# A minibinder against a GCN5-related N-acetyltransferase

The target was a GCN5-related N-acetyltransferase from Comamonadaceae.

Target sequence: MQRNTEMQVVKATVGYAAEIVSVLTDATKYKLQRGDFAWGSRGPSEQEVLEQINRDEMYVVLSDCDVVGTFRLQWDDEHYWGKQPPVAAYMHGLAVKESAHGKAVGANVLTWTVQEAARQGRQYLRLDCDEKNFALCRYYERRGFIQVGERALQSGYVAALYQCETGLKNESAAA

Starting binder sequence: MTDKEKAVKIFDEFEGDLETMMQKGATKKESLKRLEKFLKNYKNVNQSLKELLIKMVDEEYENR

Computed backbone of the complex, before any changes:
Amino acid sequence: MQRNTEMQVVKATVGYAAEIVSVLTDATKYKLQRGDFAWGSRGPSEQEVLEQINRDEMYVVLSDCDVVGTFRLQWDDEHYWGKQPPVAAYMHGLAVKESAHGKAVGANVLTWTVQEAARQGRQYLRLDCDEKNFALCRYYERRGFIQVGERALQSGYVAALYQCETGLKNESAAA
Amino acid sequence: MTDKEKAVKIFDEFEGDLETMMQKGATKKESLKRLEKFLKNYKNVNQSLKELLIKMVDEEYENR
Repeated sequence: MQRNTEMQVVKATVGYAAEIVSVLTDATKYKLQRGDFAWGSRGPSEQEVLEQINRDEMYVVLSDCDVVGTFRLQWDDEHYWGKQPPVAAYMHGLAVKESAHGKAVGANVLTWTVQEAARQGRQYLRLDCDEKNFALCRYYERRGFIQVGERALQSGYVAALYQCETGLKNESAAA
Repeated sequence: MTDKEKAVKIFDEFEGDLETMMQKGATKKESLKRLEKFLKNYKNVNQSLKELLIKMVDEEYENR
């Protein structure tokens, strides 16, 4: 029986590190099996995840106390966006456990991060994806993201740079 | 029209069915079967276009 199936987005603590590594490793493998190399060939080390947790960047999505997804949220992204005024939140590494695909985990994350960005006074939520991954780019475009640029890396990878408005306005900005 | 342009148009027409199926708990396999049936209403669906549409369904399941 499915009770209240609301998902909760929770800032990760070190106790989540092993599960986060597992989710990201499985998601990287899932993407590789489908020809998506944007995350490379390996999941992150536990050390990398612990560093992200310690920087308060890492989040988990819980459904009925189980981790079903993870993502990072940052307040700048010089690597892809260069130096920017503090107008945006930057989401990275959204991974949904395969058993939870199609169950609104990503939609919940996008809704939550838009609301959190607005609560933190940020006009935009930003992200990037492989410009050659047509389906993923269209996924974000259908959800209100607009491509505002590209970033070509020395490896030959080209990131499409996307943003959407958080709806931040003086009368409704605080969340 | 390029295959990408056709994929956008066809997926926009299919999205209502997909949304309904996902809200009812349909698996990706079930939604892909529905897509195959839906595509019978179109002429000249080559393999490249079909693969694009399948990838678009994949992304909806992976990320929605």

All structures and effects on binding described here were computed, not measured.

## The contacts around target F134 and G102

We began with K4Q+L52Q. Binder K4, in helix 1, rested against target F134, which L52, in helix 3, only grazed. The variant was predicted to be severely damaging. No reliable bound arrangement emerged, perhaps because glutamine covered the aromatic ring poorly.

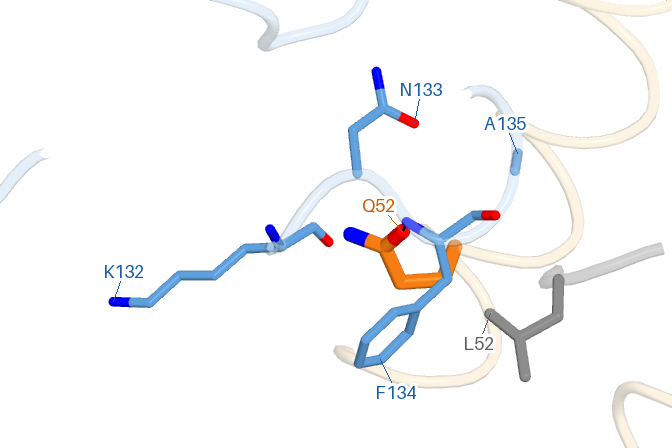
L52Q near target K132, N133, F134 and A135, with the old side chain gray, the new one orange and target residues blue. Throughout, dashed lines are the polar contacts of just the one model drawn; the discussion ignores those that don't recur across predictions.

Again from the starting design came K55R+Y61L, both in helix 3. K55 brushed target A135, while Y61 lay against target H101 and G102, with a backbone hydrogen bond to G102. This variant came out far behind in the prediction. Its placement was uncertain, leaving no contacts to explain why.

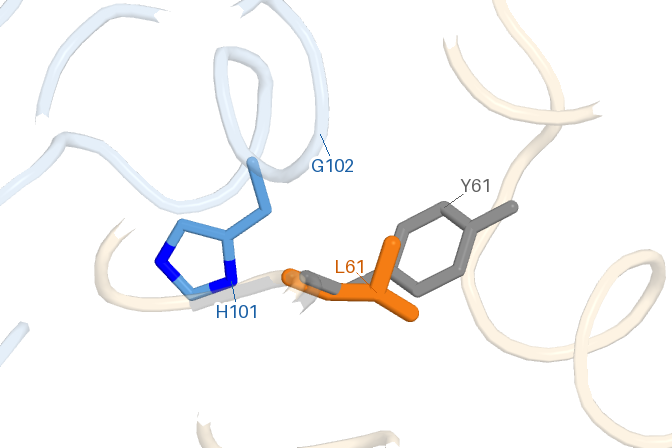
Y61L beside target H101 and G102.

In K29E+R64Y, K29 of helix 2 had no lasting target contact. The terminal R64 made backbone hydrogen bonds to target G102, K103 and A104, but sat near the positive target R143. The pair was predicted to be advantageous and became the running best. Tyrosine kept those bonds and packed against target G102, A104 and A107, while E29 stayed out of contact. Relief of repulsion and added packing were plausible causes.

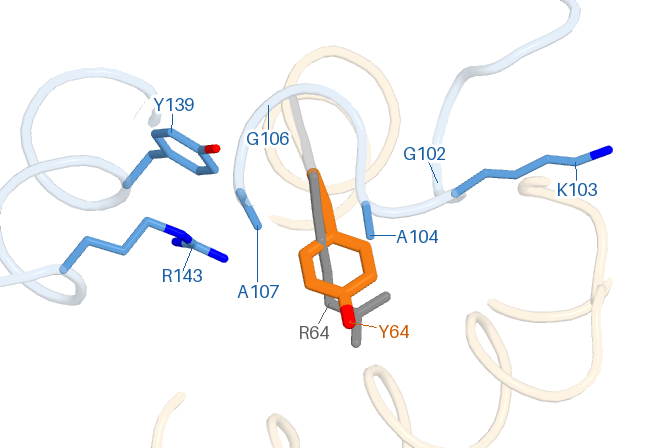
R64Y among target G102, K103, A104, A107 and R143.

## Helix 3 between target Y30 and Y139

Next was K4I+E62H. Besides the contact of K4 with target F134, this involved E62, which leaned on target Y30 and H101 and formed salt bridges with target K31 and R34. The variant was expected to reduce affinity. I4 still touched F134 and H62 hydrogen-bonded to H101, but the salt bridges vanished, as did a hydrogen bond from binder K28 to Y30. Those losses may have outweighed the gains.

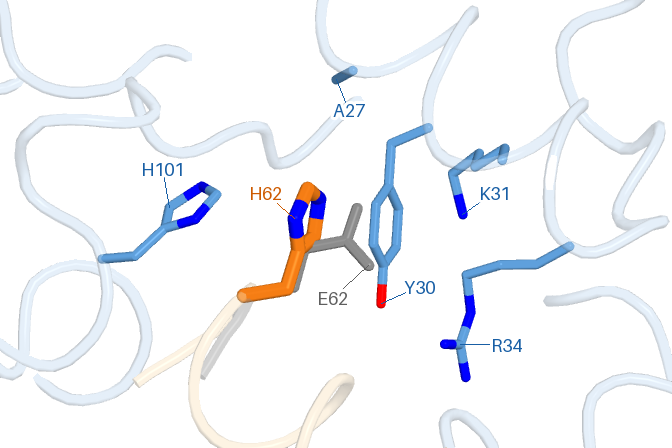
E62H near target Y30, K31, R34 and H101.

E59I+E62I replaced that same glutamate and another. E59 touched target A135 and L136 and paired with target R34, but lay near the negative target D36. The variant came out ahead in the prediction and became the running best. I59 extended the packing to target Y139, and I62 still rested on Y30 and H101. A hydrophobic residue at 59 probably suited its nonpolar neighbours enough to offset the lost salt bridges.

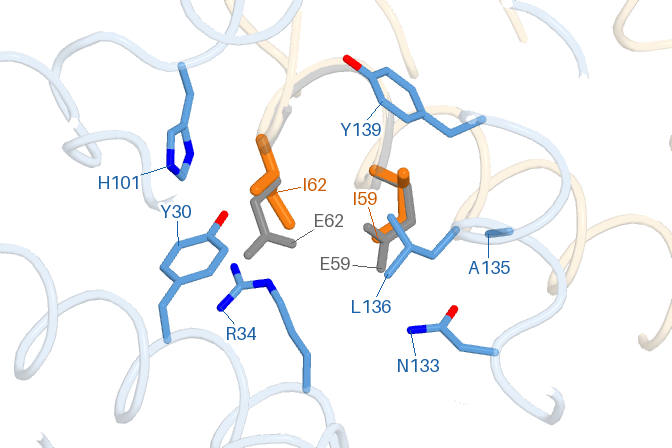
E59I+E62I with target Y30, H101, A135, L136 and Y139.

Then came V8A+I62E. V8, in helix 1, lay against target R138, and I62 against target Y30 and H101. These substitutions were expected to enhance affinity, and both were carried forward. A8 still touched R138, E62 regained the salt bridge to target K31, and binder Y64 recovered a contact with target A107. The restored charge pair may have helped, though its effect was not separated from that of V8A.

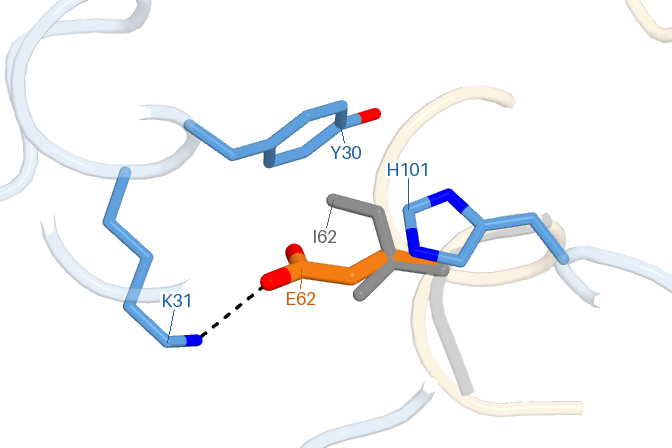
I62E beside target Y30, K31 and H101.

I59K+E60R altered adjacent residues. I59 sat on target A135, L136 and Y139, while E60 touched Y139 and formed salt bridges with target R142 and R143. The prediction put this variant far behind the running best. It had no dependable binding mode, plausibly because one positive charge faced a nonpolar patch and another faced two arginines.

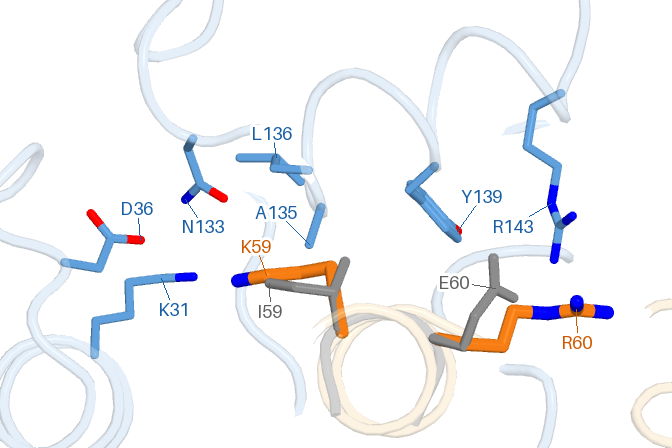
I59K+E60R near target A135, L136, Y139 and R143.

## Helix 1 and the neighbouring helix 3 contacts

In F11Y+M56F, binder F11 had rested on target R142, and M56 on target F134, A135 and R138. The variant was predicted to be damaging. Both new rings kept the same partners, so the contacts did not explain the result.

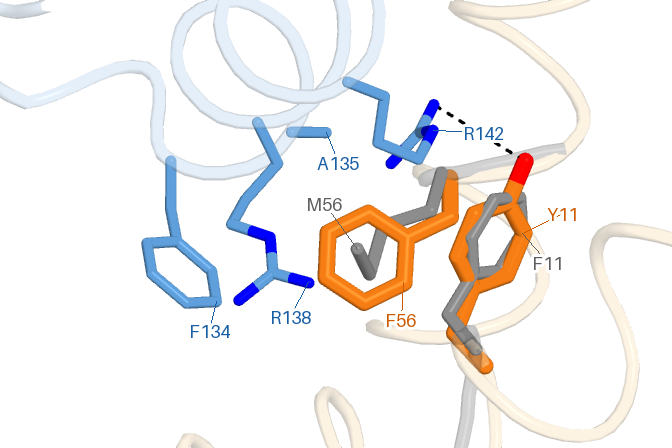
F11Y+M56F with target F134, A135, R138 and R142.

M22Y+Y61F involved two binder residues facing target G102. M22, in helix 1, scarcely reached it, whereas Y61 packed against it and bonded to its backbone. Reduced affinity was expected for this pair. Y22 now lay against G102, F61 kept the old interactions, and binder Y64 gained backbone bonds, leaving no evident cause.

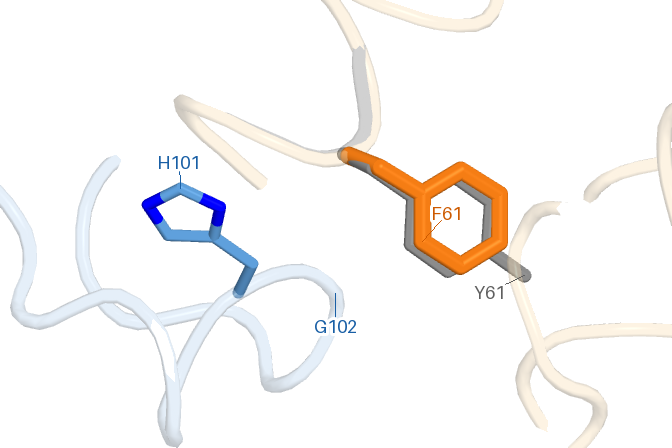
Y61F beside target H101 and G102.

E15D+K24F lay within helix 1, where E15 formed a salt bridge with target R142 and K24 had no stable target contact. It fell behind the running best in the prediction. D15 hardly reached R142, and F24 found no partner. Aspartate, one carbon shorter than glutamate, was probably too short for the charge pair.

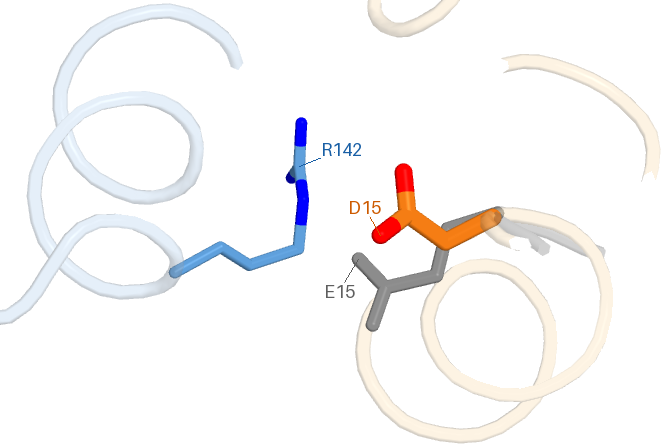
E15D beside target R142.

## The C-terminus and the target's arginines

With M56F+Y64R, we revisited M56, on target F134, A135 and R138, and Y64, on target G102, A104 and A107. The variant was predicted to be highly damaging. F56 kept its partners, while R64 made backbone bonds but lost the tyrosine's packing and approached target R142 and R143. Repulsion could explain why this fared worse than the earlier variant containing M56F.

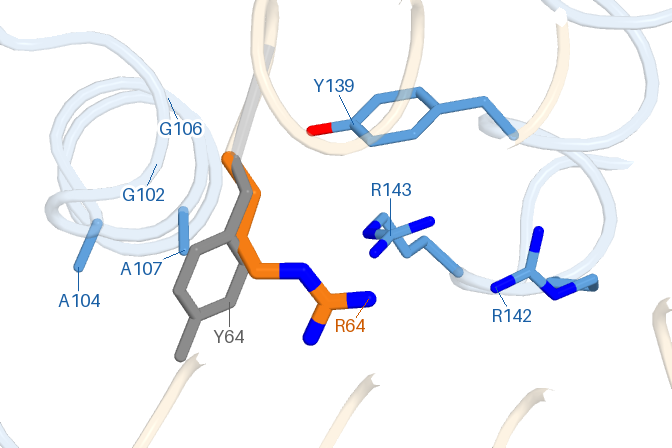
Y64R near target G102, A104, A107, R142 and R143.

F11W+N63I changed the ring lying on target R142 and the asparagine that touched target Y139 and hydrogen-bonded to it through the backbone. The pair was expected to reduce affinity. W11 lost steady contact with the target. I63 still touched Y139 but exchanged that bond for a backbone bond to target G106. Either change could have been responsible.

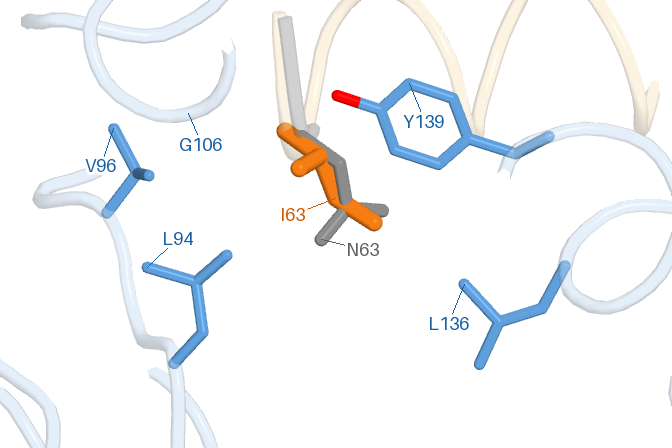
N63I among target L94, V96, G106, L136 and Y139.

In I59F+E60Q, I59 had covered target A135, L136 and Y139, and E60 had paired with target R142 and R143. A large loss of affinity was predicted. F59 touched target N133 in place of Y139, and Q60 kept its Y139 contact but offered a hydrogen bond to R142 in place of two salt bridges. Both shape at 59 and charge at 60 may have mattered.

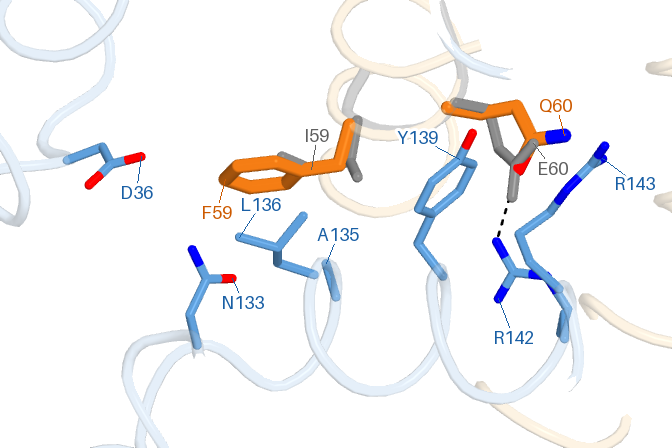
I59F+E60Q with target N133, A135, L136, Y139, R142 and R143.

E15R+D58W replaced two acidic residues. E15 paired with target R142, while D58, in helix 3, paired with target R34 and hydrogen-bonded to target Y30. This variant came out far behind in the prediction. R15 set like charge beside R142, W58 merely lay against R34, and binder E62 switched from target K31 to R34. Disrupted charge pairing at both sites was the likely reason.

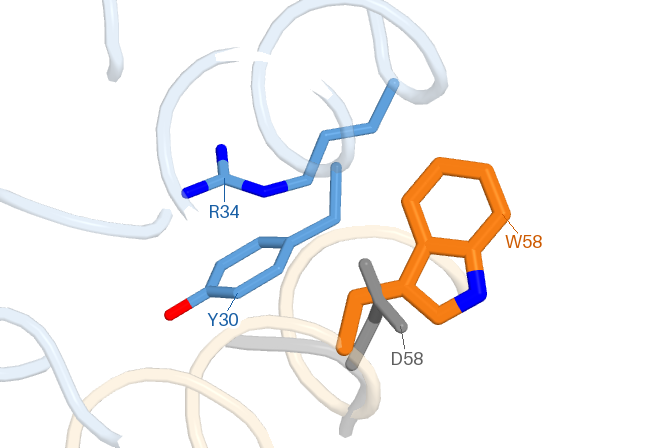
D58W beside target Y30 and R34.

In Y61H+Y64E, Y61 had packed on target G102, and Y64 on target G102, A104 and A107. The pair was predicted to be tolerated, about level with the running best, and was not carried forward. H61 kept only the backbone bond to G102. E64 formed salt bridges with target R3 and R143 and hydrogen bonds to Y139 and the target backbone. These polar gains may have balanced losses in packing and in hydrogen bonds elsewhere.

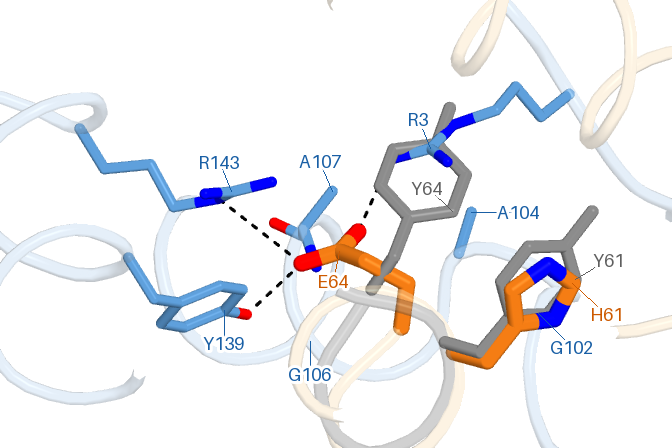
Y61H+Y64E near target R3, G102, A104, A107, Y139 and R143.

In F11S+K28R, F11 had rested on target R142, while K28, in helix 2, hydrogen-bonded to target Y30 despite the nearby positive target R34. The variant was predicted to be damaging. S11 hydrogen-bonded to R142, but R28 lost steady contact, and binder D58 lost its bonds to Y30 and R34. Losing either the ring or this polar network could account for the outcome.

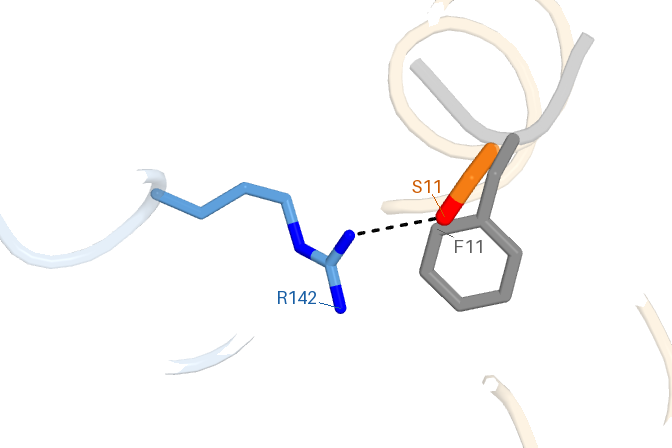
F11S beside target R142.

## What this target wants from a binder

The best design overall carried V8A+K29E+E59I+R64Y. It came out far ahead of the start in the prediction, with a confidently modelled interface.

Final binder sequence: MTDKEKAAKIFDEFEGDLETMMQKGATKEESLKRLEKFLKNYKNVNQSLKELLIKMVDIEYENY

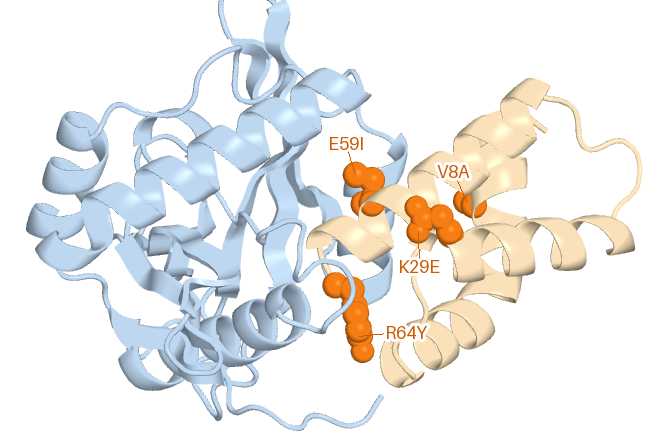
The final complex, with the target pale blue, the binder pale orange and side chains that differ from the start as orange spheres.

Because substitutions came in pairs, preferences at single positions remained inferences. The predictions favored acidic binder residues opposite the target's positive charges: E15 at R142, E60 at R142 and R143, D58 at R34, and E62 at K31. Binder D12 also paired with target R138, though it was never varied.

For packing, they favored isoleucine at binder position 59 against target A135, L136 and Y139, methionine at 56 against F134, A135 and R138, and phenylalanine at 11 against R142. Binder residues 61, 63 and 64 supplied backbone hydrogen bonds, to Y139 and the target loop around G102. Position 64 suited tyrosine, with glutamate tolerated alongside H61.

The predictions disfavored variants that placed positive charge at binder positions 15, 60 or 64, shortened E15, removed the acid at 58 or 60, or put larger rings at 11, 56 or 59.